# Substitutions in a nanobody directed at the ribonuclease P protein

The target was the ribonuclease P protein component from Alphaproteobacteria: MTRRADFLAANRGLRAPMPGFVLLVRDRHDGDSMPRLGITVTKKIGGAVVRNRMKRRFRMLAAELLPTEGFEGADHVLIGRQGGIERDYQALRGELSRALRKIGGRRGKPSPEVSQPDPQR

The starting binder was a nanobody, numbered sequentially along its chain: DVQLVESGGGLVQAGGSLRLSCAASGFTDSLAIDYWGRQAPGKGREWVSGIEVKDGDTAYASSVKGRFTISRDNAKNTLYLQMNNLKPEDTALYYCARALIDGWNLSAYWGQGTQVTVSS

Computed backbone of the complex, before any changes:
Amino acid sequence: MTRRADFLAANRGLRAPMPGFVLLVRDRHDGDSMPRLGITVTKKIGGAVVRNRMKRRFRMLAAELLPTEGFEGADHVLIGRQGGIERDYQALRGELSRALRKIGGRRGKPSPEVSQPDPQR
Amino acid sequence: DVQLVESGGGLVQAGGSLRLSCAASGFTDSLAIDYWGRQAPGKGREWVSGIEVKDGDTAYASSVKGRFTISRDNAKNTLYLQMNNLKPEDTALYYCARALIDGWNLSAYWGQGTQVTVSS
Repeated sequence: MTRRADFLAANRGLRAPMPGFVLLVRDRHDGDSMPRLGITVTKKIGGAVVRNRMKRRFRMLAAELLPTEGFEGADHVLIGRQGGIERDYQALRGELSRALRKIGGRRGKPSPEVSQPDPQR
Repeated sequence: DVQLVESGGGLVQAGGSLRLSCAASGFTDSLAIDYWGRQAPGKGREWVSGIEVKDGDTAYASSVKGRFTISRDNAKNTLYLQMNNLKPEDTALYYCARALIDGWNLSAYWGQGTQVTVSS
């Protein structure tokens, strides 16, 4: 529950709806370059087993795409939609990449790849 | 200090097999997703396969599905990629990575990579 204010703030950010989820992105302007991830899957999606599976799939997608295609210093929220319950993983993956690209175009010139990455950092 | 070290790369003929390893050390008990990426000469990075450390759920890029198998030995904290039926287009620097999710914080760590070269 410590993240409720962060979810509310993300709702005022940029929005990219996709068939399986909605992506929200909000720049934090807090001096921290770390990309952050929030996941919201409401009871309208289904029971706990269904919701937890959707959360696991969203974590996998975010882990694959946000480090290189996400936005530094931004919160990224994935909001589950009913269309995502049985959606093919490769379709969801392509849609997250498309959503990030659409948001990037609206933000101007994002840096989807981290310059000078350091594995220790 | 955290560390990811790849091994098992080399030169192999088309149709051959290799098994890559990635030893992880220094990580705390967090929700983690491990993955393999690759970078061919003159090209951008390509995600290959991922596995959720705790649950073992896997995903594959369409270009490798059915030929590559990702797995983990949790006791050794070691990630593997079994690569079968290798093709020249699989030639790349293969690197492992770990993404940690702690609350909202997402951090990623990468190894240095191991070269795989597939000759025709």

All structures and binding outcomes described here were predicted by computation, and none was measured experimentally.

## A108G

With A108G, the predicted hold of the binder on the target loosened greatly. A108, in the binder's CDR3 loop, had rested against target P67, whereas glycine made no lasting contact. Removing the methyl group probably cost a nonpolar contact and may also have made the loop more flexible. The starting design remained the parent, the best design so far and the basis of the next mutant.

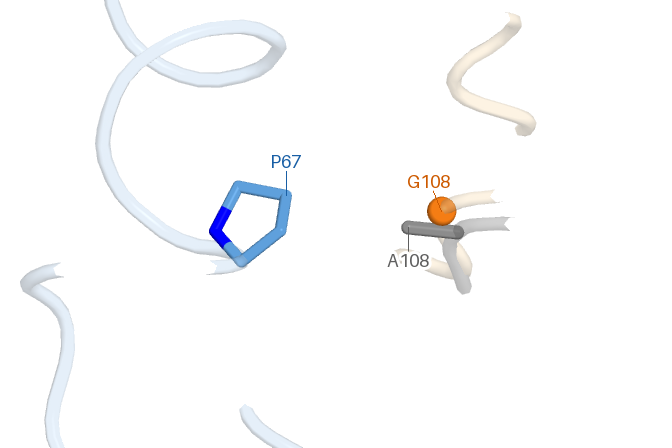
A108G is shown beside target P67, with the old side chain in gray, the new one in orange and the target in blue. Here and below, any dashes link polar atoms that lie close in one sampled model; a bond that most other predictions lack is treated as absent in the text.

## W104E

The model suggested that W104E left affinity far lower than before. In the parent, W104 of CDR3 lay against helical residues D6 and F7 and strand residues R36, L37, G38, D75 and V77 of the target, and formed a main-chain hydrogen bond with L37. The mutant could not be placed reliably and was dropped. Glutamate presumably could not cover this broad surface, and its charge may have been repelled by the target's aspartates.

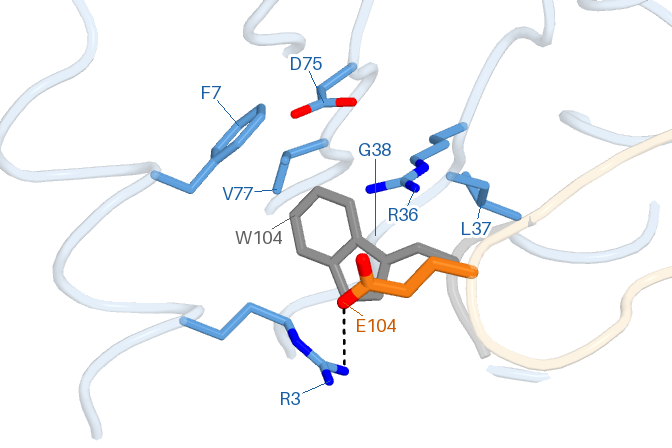
W104E is shown with target R3, F7, R36, L37, G38, D75 and V77.

## N105Y

When N105Y was made, predicted recognition of the target continued essentially unaltered. Tyrosine preserved this CDR3 position's contact with target M34 and also reached R36. Elsewhere, binder D55 lost its salt bridge to target R56, and the backbone of binder Y60 lost its hydrogen bond to target Q90. Gains and losses may have cancelled, and the parent was retained.

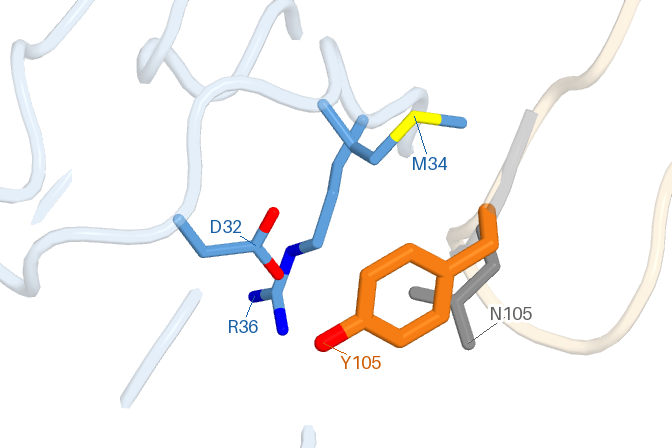
N105Y is shown with target D32, M34 and R36.

## N105F

With N105F, the binder's modelled grip weakened sharply. Asparagine had touched target M34, but phenylalanine gave no dependable binding geometry and was not kept. It differs from the tolerated tyrosine only by a hydroxyl group, so polarity may have mattered, although no contact established this.

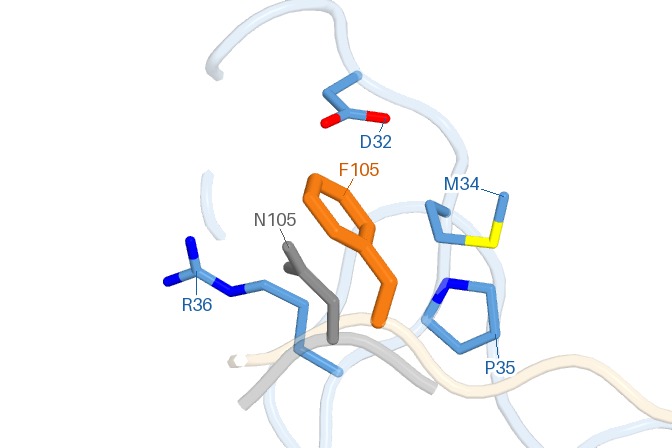
N105F is shown with target D32, M34, P35 and R36.

## N105W

The calculation put affinity after N105W far below that of the parent. Again no trustworthy complex emerged, leaving the fate of the contact with target M34 unknown. Aromatic character alone was an unlikely cause, given the result with tyrosine, but the larger indole may have fitted poorly. The binder kept N105.

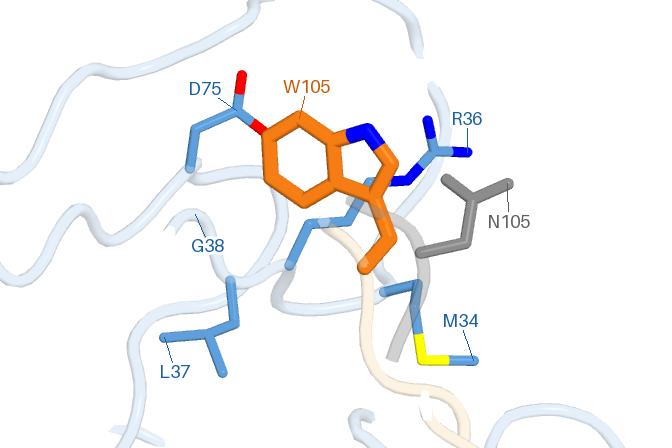
N105W is shown with target M34, R36, L37, G38 and D75.

## I33V

Once I33V was introduced, recognition was expected to stay much the same. I33 in CDR1 had met R59, M60 and A63 on a target helix, and the shorter valine retained M60 and A63. Binder D57 gained a contact with target R56, while the bond from binder Y60 to target Q90 disappeared. Either branched side chain appeared adequate, and isoleucine stayed.

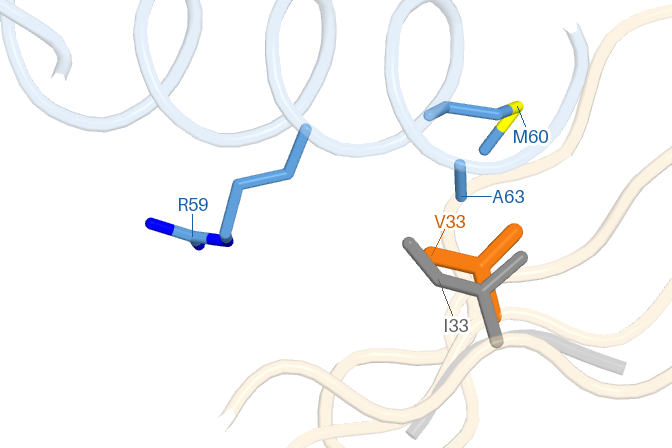
I33V is shown with target R59, M60 and A63.

## D55G

With D55G, the computed hold on the target was about unchanged. D55 in CDR2 had leaned against target R56 and formed a salt bridge with it, and glycine did neither. The ion pair was apparently worth little, perhaps because binder D57 already paired with the same arginine. The substitution was not carried forward.

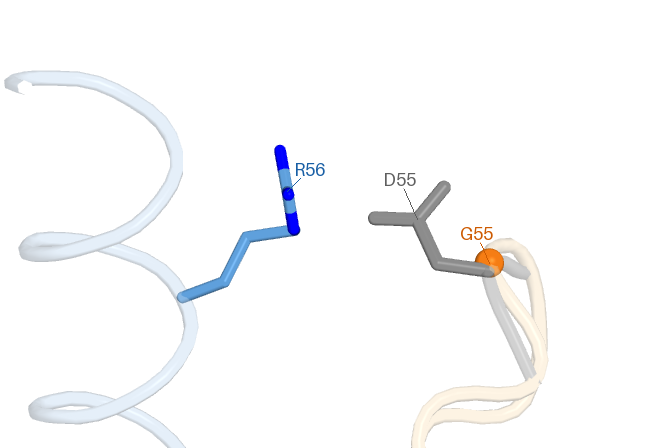
D55G is shown with target R56.

## L31D/N105W/L106V

The model indicated that L31D/N105W/L106V lowered affinity greatly. In the parent, L31 of CDR1 had contacted target R59, while N105 and L106 of CDR3 had contacted target M34 and L66, respectively. The mutant had no well-defined placement and was discarded. Since N105W alone had been very damaging, the effects of the other substitutions could not be judged.

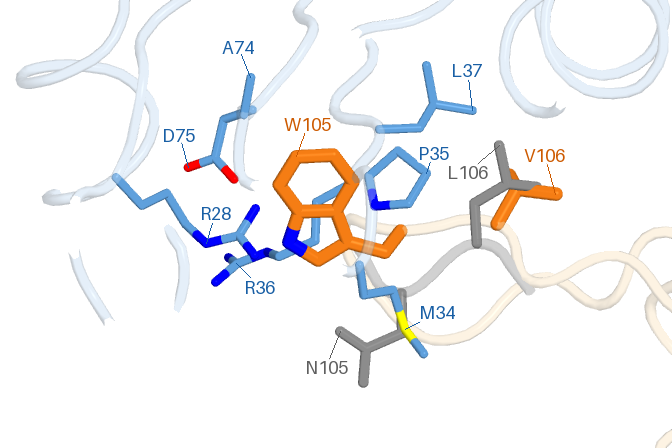
N105W and L106V are shown with the mutant laid onto the parent's pose, near target R28, M34, P35, R36, L37, A74 and D75.

## W104Y

When W104Y was made, predicted recognition deteriorated. Tyrosine preserved the main-chain hydrogen bond to target L37, but of the surface that tryptophan had covered it lay against only R36. Binder L31 and D55 also lost their contacts with target R59 and R56.

New hydrogen bonds joined binder N105 to target R36 and the backbone of binder L106 to that of target P35, and binder Y109 reached target S115. These evidently did not compensate, which suggested that the breadth of the indole mattered. W104 was retained.

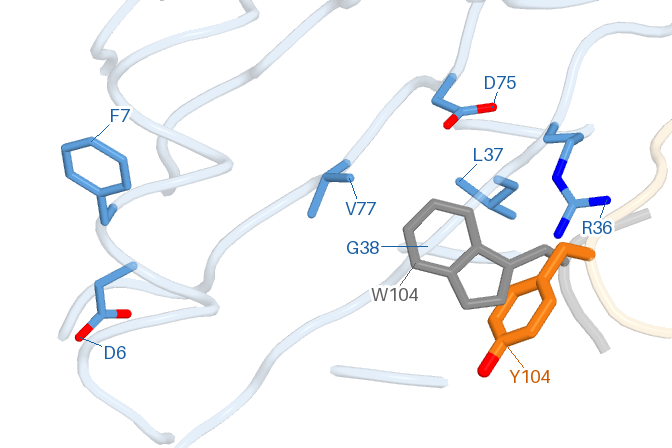
W104Y is shown with target D6, F7, R36, L37, G38, D75 and V77.

## G50Y

With G50Y, the predicted hold slackened severely. G50 in CDR2 had only grazed target M60, and the mutant yielded no credible bound arrangement. A glycine with little contact need not mark an empty cavity, and here there was probably no room for a ring. The parent stood.

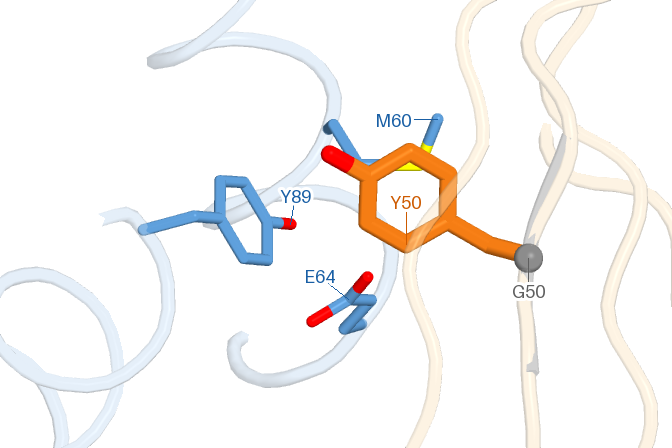
G50Y is shown with the mutant laid onto the parent's pose, near target M60, E64 and Y89.

## E52D/L100D/L106F

The calculation suggested that E52D/L100D/L106F left affinity lower than before. D52 in CDR2 maintained the salt bridge to target R59, and CDR3 position 100 made no persistent contact as either residue. Binder F106 spread beyond leucine's partner, target L66, to P35, R36, L37, A62, A63 and P67.

These richer contacts did not explain the decline. A charge at position 100 might have unsettled the loop, but no substitution was isolated, and none was kept.

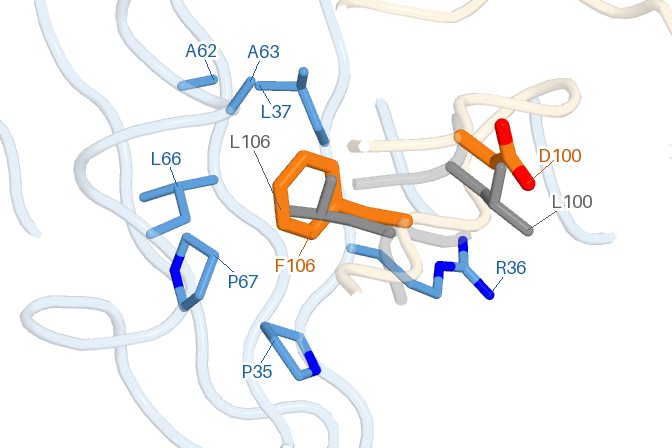
L106F and L100D are shown with target P35, R36, L37, A62, A63, L66 and P67.

## Y35M/D57V/W104N

Once Y35M/D57V/W104N was introduced, recognition was expected to worsen. M35 in CDR1 settled against target A63 and E64, where tyrosine had only skimmed A63 and P67. However, binder V57 could not form aspartate's salt bridge to target R56. Binder N104 was hydrogen-bonded to the target's L37 backbone and touched R36, but gave up the rest of tryptophan's surface.

The result agreed with the other replacements of W104, although the blame could not be apportioned. The parent was unchanged.

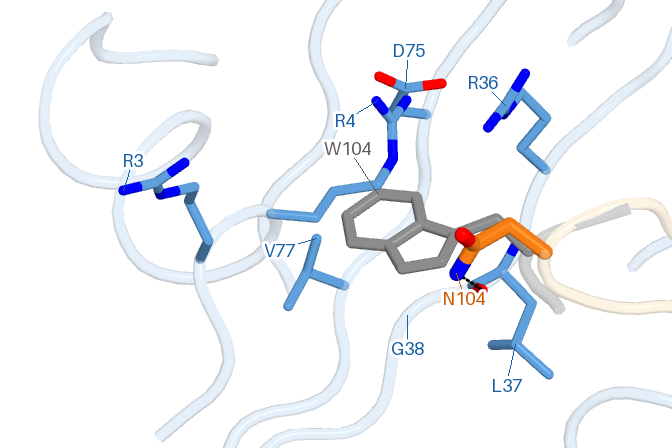
W104N is shown with target R3, R4, R36, L37, G38, D75 and V77.

## D55A

With D55A, the modelled hold of the binder tightened. Alanine gave up the salt bridge and merely brushed target R56, while binder D57 added close contact with that arginine. The bond from binder Y60 to target Q90 was lost.

Charge removal alone was an insufficient explanation, because glycine had brought no gain. Alanine may have removed a redundant carboxylate without making CDR2 as flexible. This mutant became the parent.

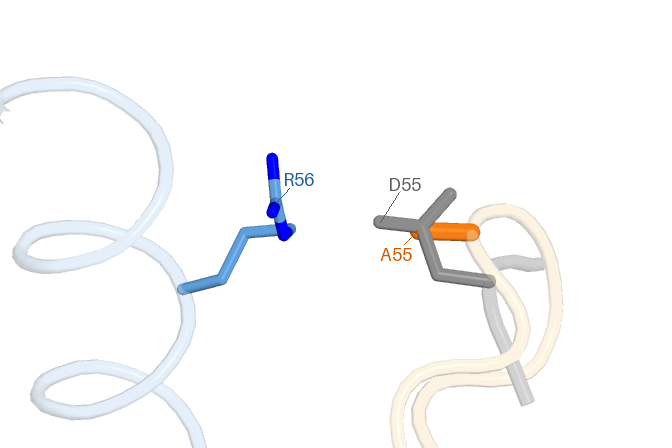
D55A is shown with target R56.

## A108W

The model suggested that A108W raised affinity above that of the new parent. Where alanine had reached only target P67, tryptophan lay against P35, A63, L66 and P67 and formed a hydrogen bond to the A63 backbone. Binder Y60 regained its bond to target Q90, although binder W47 and L106 lost contact with target Y89 and P67, respectively.

Together with the glycine result, this implied that the nonpolar patch rewarded fuller coverage. A108W was carried forward with D55A.

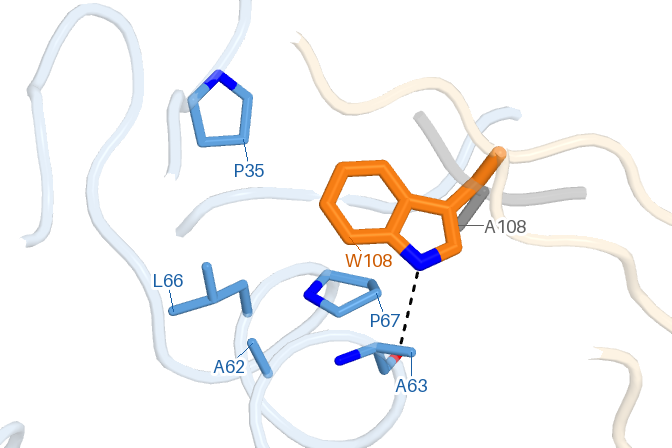
A108W is shown with target P35, A62, A63, L66 and P67.

## D29F/E52H/I101F

When D29F/E52H/I101F was made, predicted recognition improved. Binder H52 stayed against target R56 and exchanged glutamate's salt bridge with R59 for a hydrogen bond to the R56 backbone and contact with M60. In CDR3, F101 kept isoleucine's contact with target R59 and added L37. CDR1 position 29 had no stable partner before or after. Elsewhere, binder A59 gained contact with target M60, and binder W108 lost its packing against target A63.

Closer fitting around the helix may have outweighed the lost ion pair, but no single substitution could be credited. All three passed into the parent.

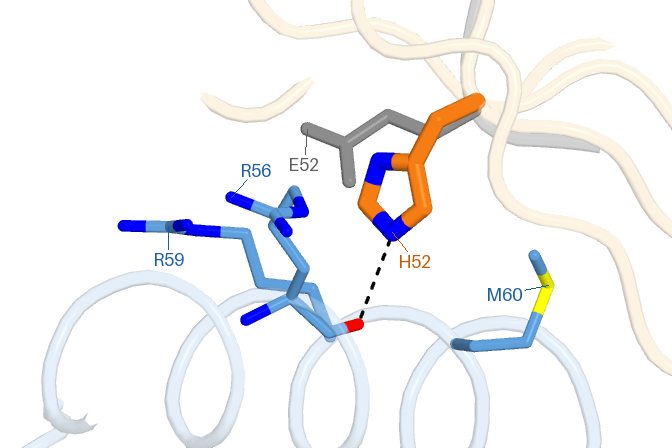
E52H is shown with target R56, R59 and M60.

## F101D

With F101D, the computed hold loosened greatly. Aspartate formed a salt bridge with target R59 in place of the ring's contacts with L37 and R59. Binder W104 also lost touch with target D6 and V77, and new contacts from binder N105, L106 and W108 did not offset the damage. Nonpolar bulk seemed more valuable here than charge pairing, perhaps partly because it supported W104. F101 was retained.

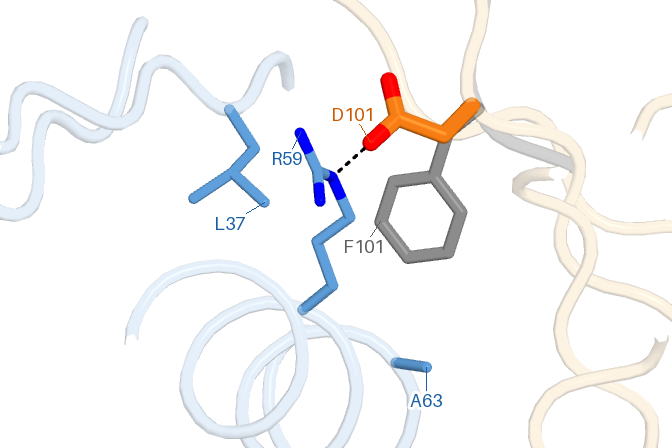
F101D is shown with target L37, R59 and A63.

## G103Y

The model indicated that G103Y left affinity about where it was. G103 in CDR3 had scarcely met target L37, whereas tyrosine lay along target R3 and formed a hydrogen bond with D6. These interactions may only have repaid the cost of ordering the side chain and displacing water. The substitution was not adopted.

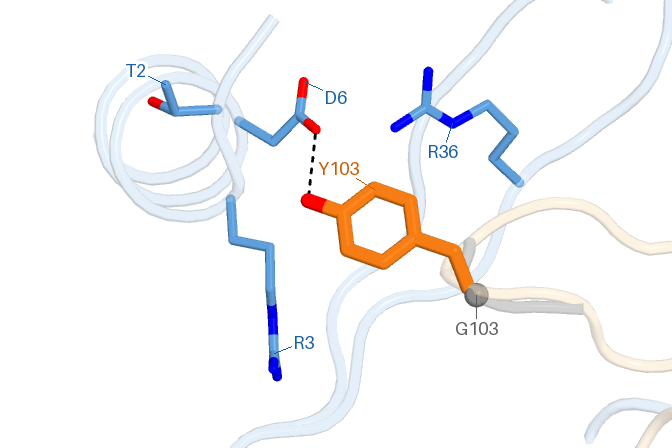
G103Y is shown with target T2, R3, D6 and R36.

## D29F/E52H/D55A/I101F/A108W

The best design overall carried D29F/E52H/D55A/I101F/A108W and had this sequence: DVQLVESGGGLVQAGGSLRLSCAASGFTFSLAIDYWGRQAPGKGREWVSGIHVKAGDTAYASSVKGRFTISRDNAKNTLYLQMNNLKPEDTALYYCARALFDGWNLSWYWGQGTQVTVSS

It was predicted to bind far better than the starting nanobody, and its interface was modelled with confidence.

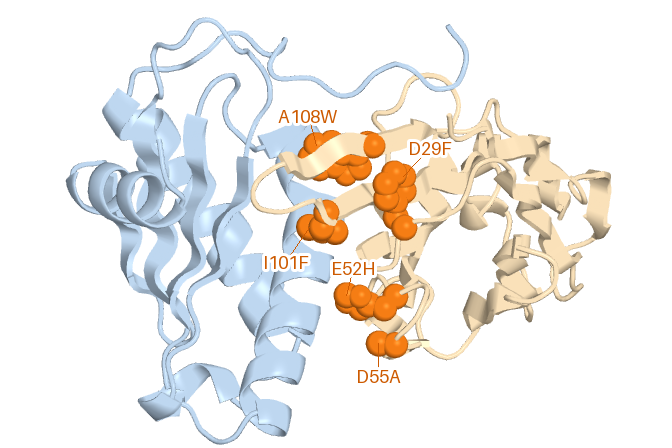
The whole final complex is shown with the target in pale blue, the binder in pale orange and the side chains that differ from the start as orange spheres.

## What the target asked of a binder

The predictions favored large, mainly nonpolar side chains at key CDR3 positions. Tryptophan at 104 covered the target surface around F7, L37 and V77, and no replacement tried matched it. Tryptophan at 108 covered target P35, L66 and P67 while bonding to the A63 backbone. Position 101 suited a hydrophobic residue against target R59, with phenylalanine also reaching L37.

Along the target helix bearing R56, M60 and A63, the favored binder had isoleucine or valine at 33, alanine at 55 and an aspartate at 57 paired with R56. Histidine at 52 was supported only as part of a combination.

The predictions argued against shrinking binder residues 104 or 108, placing acidic residues at 101 or 104, crowding position 50 with tyrosine, and putting phenylalanine or tryptophan at 105. Extra contacts and salt bridges were not in themselves signs of stronger predicted binding, which appeared to depend more on keeping the target's nonpolar surfaces closely covered.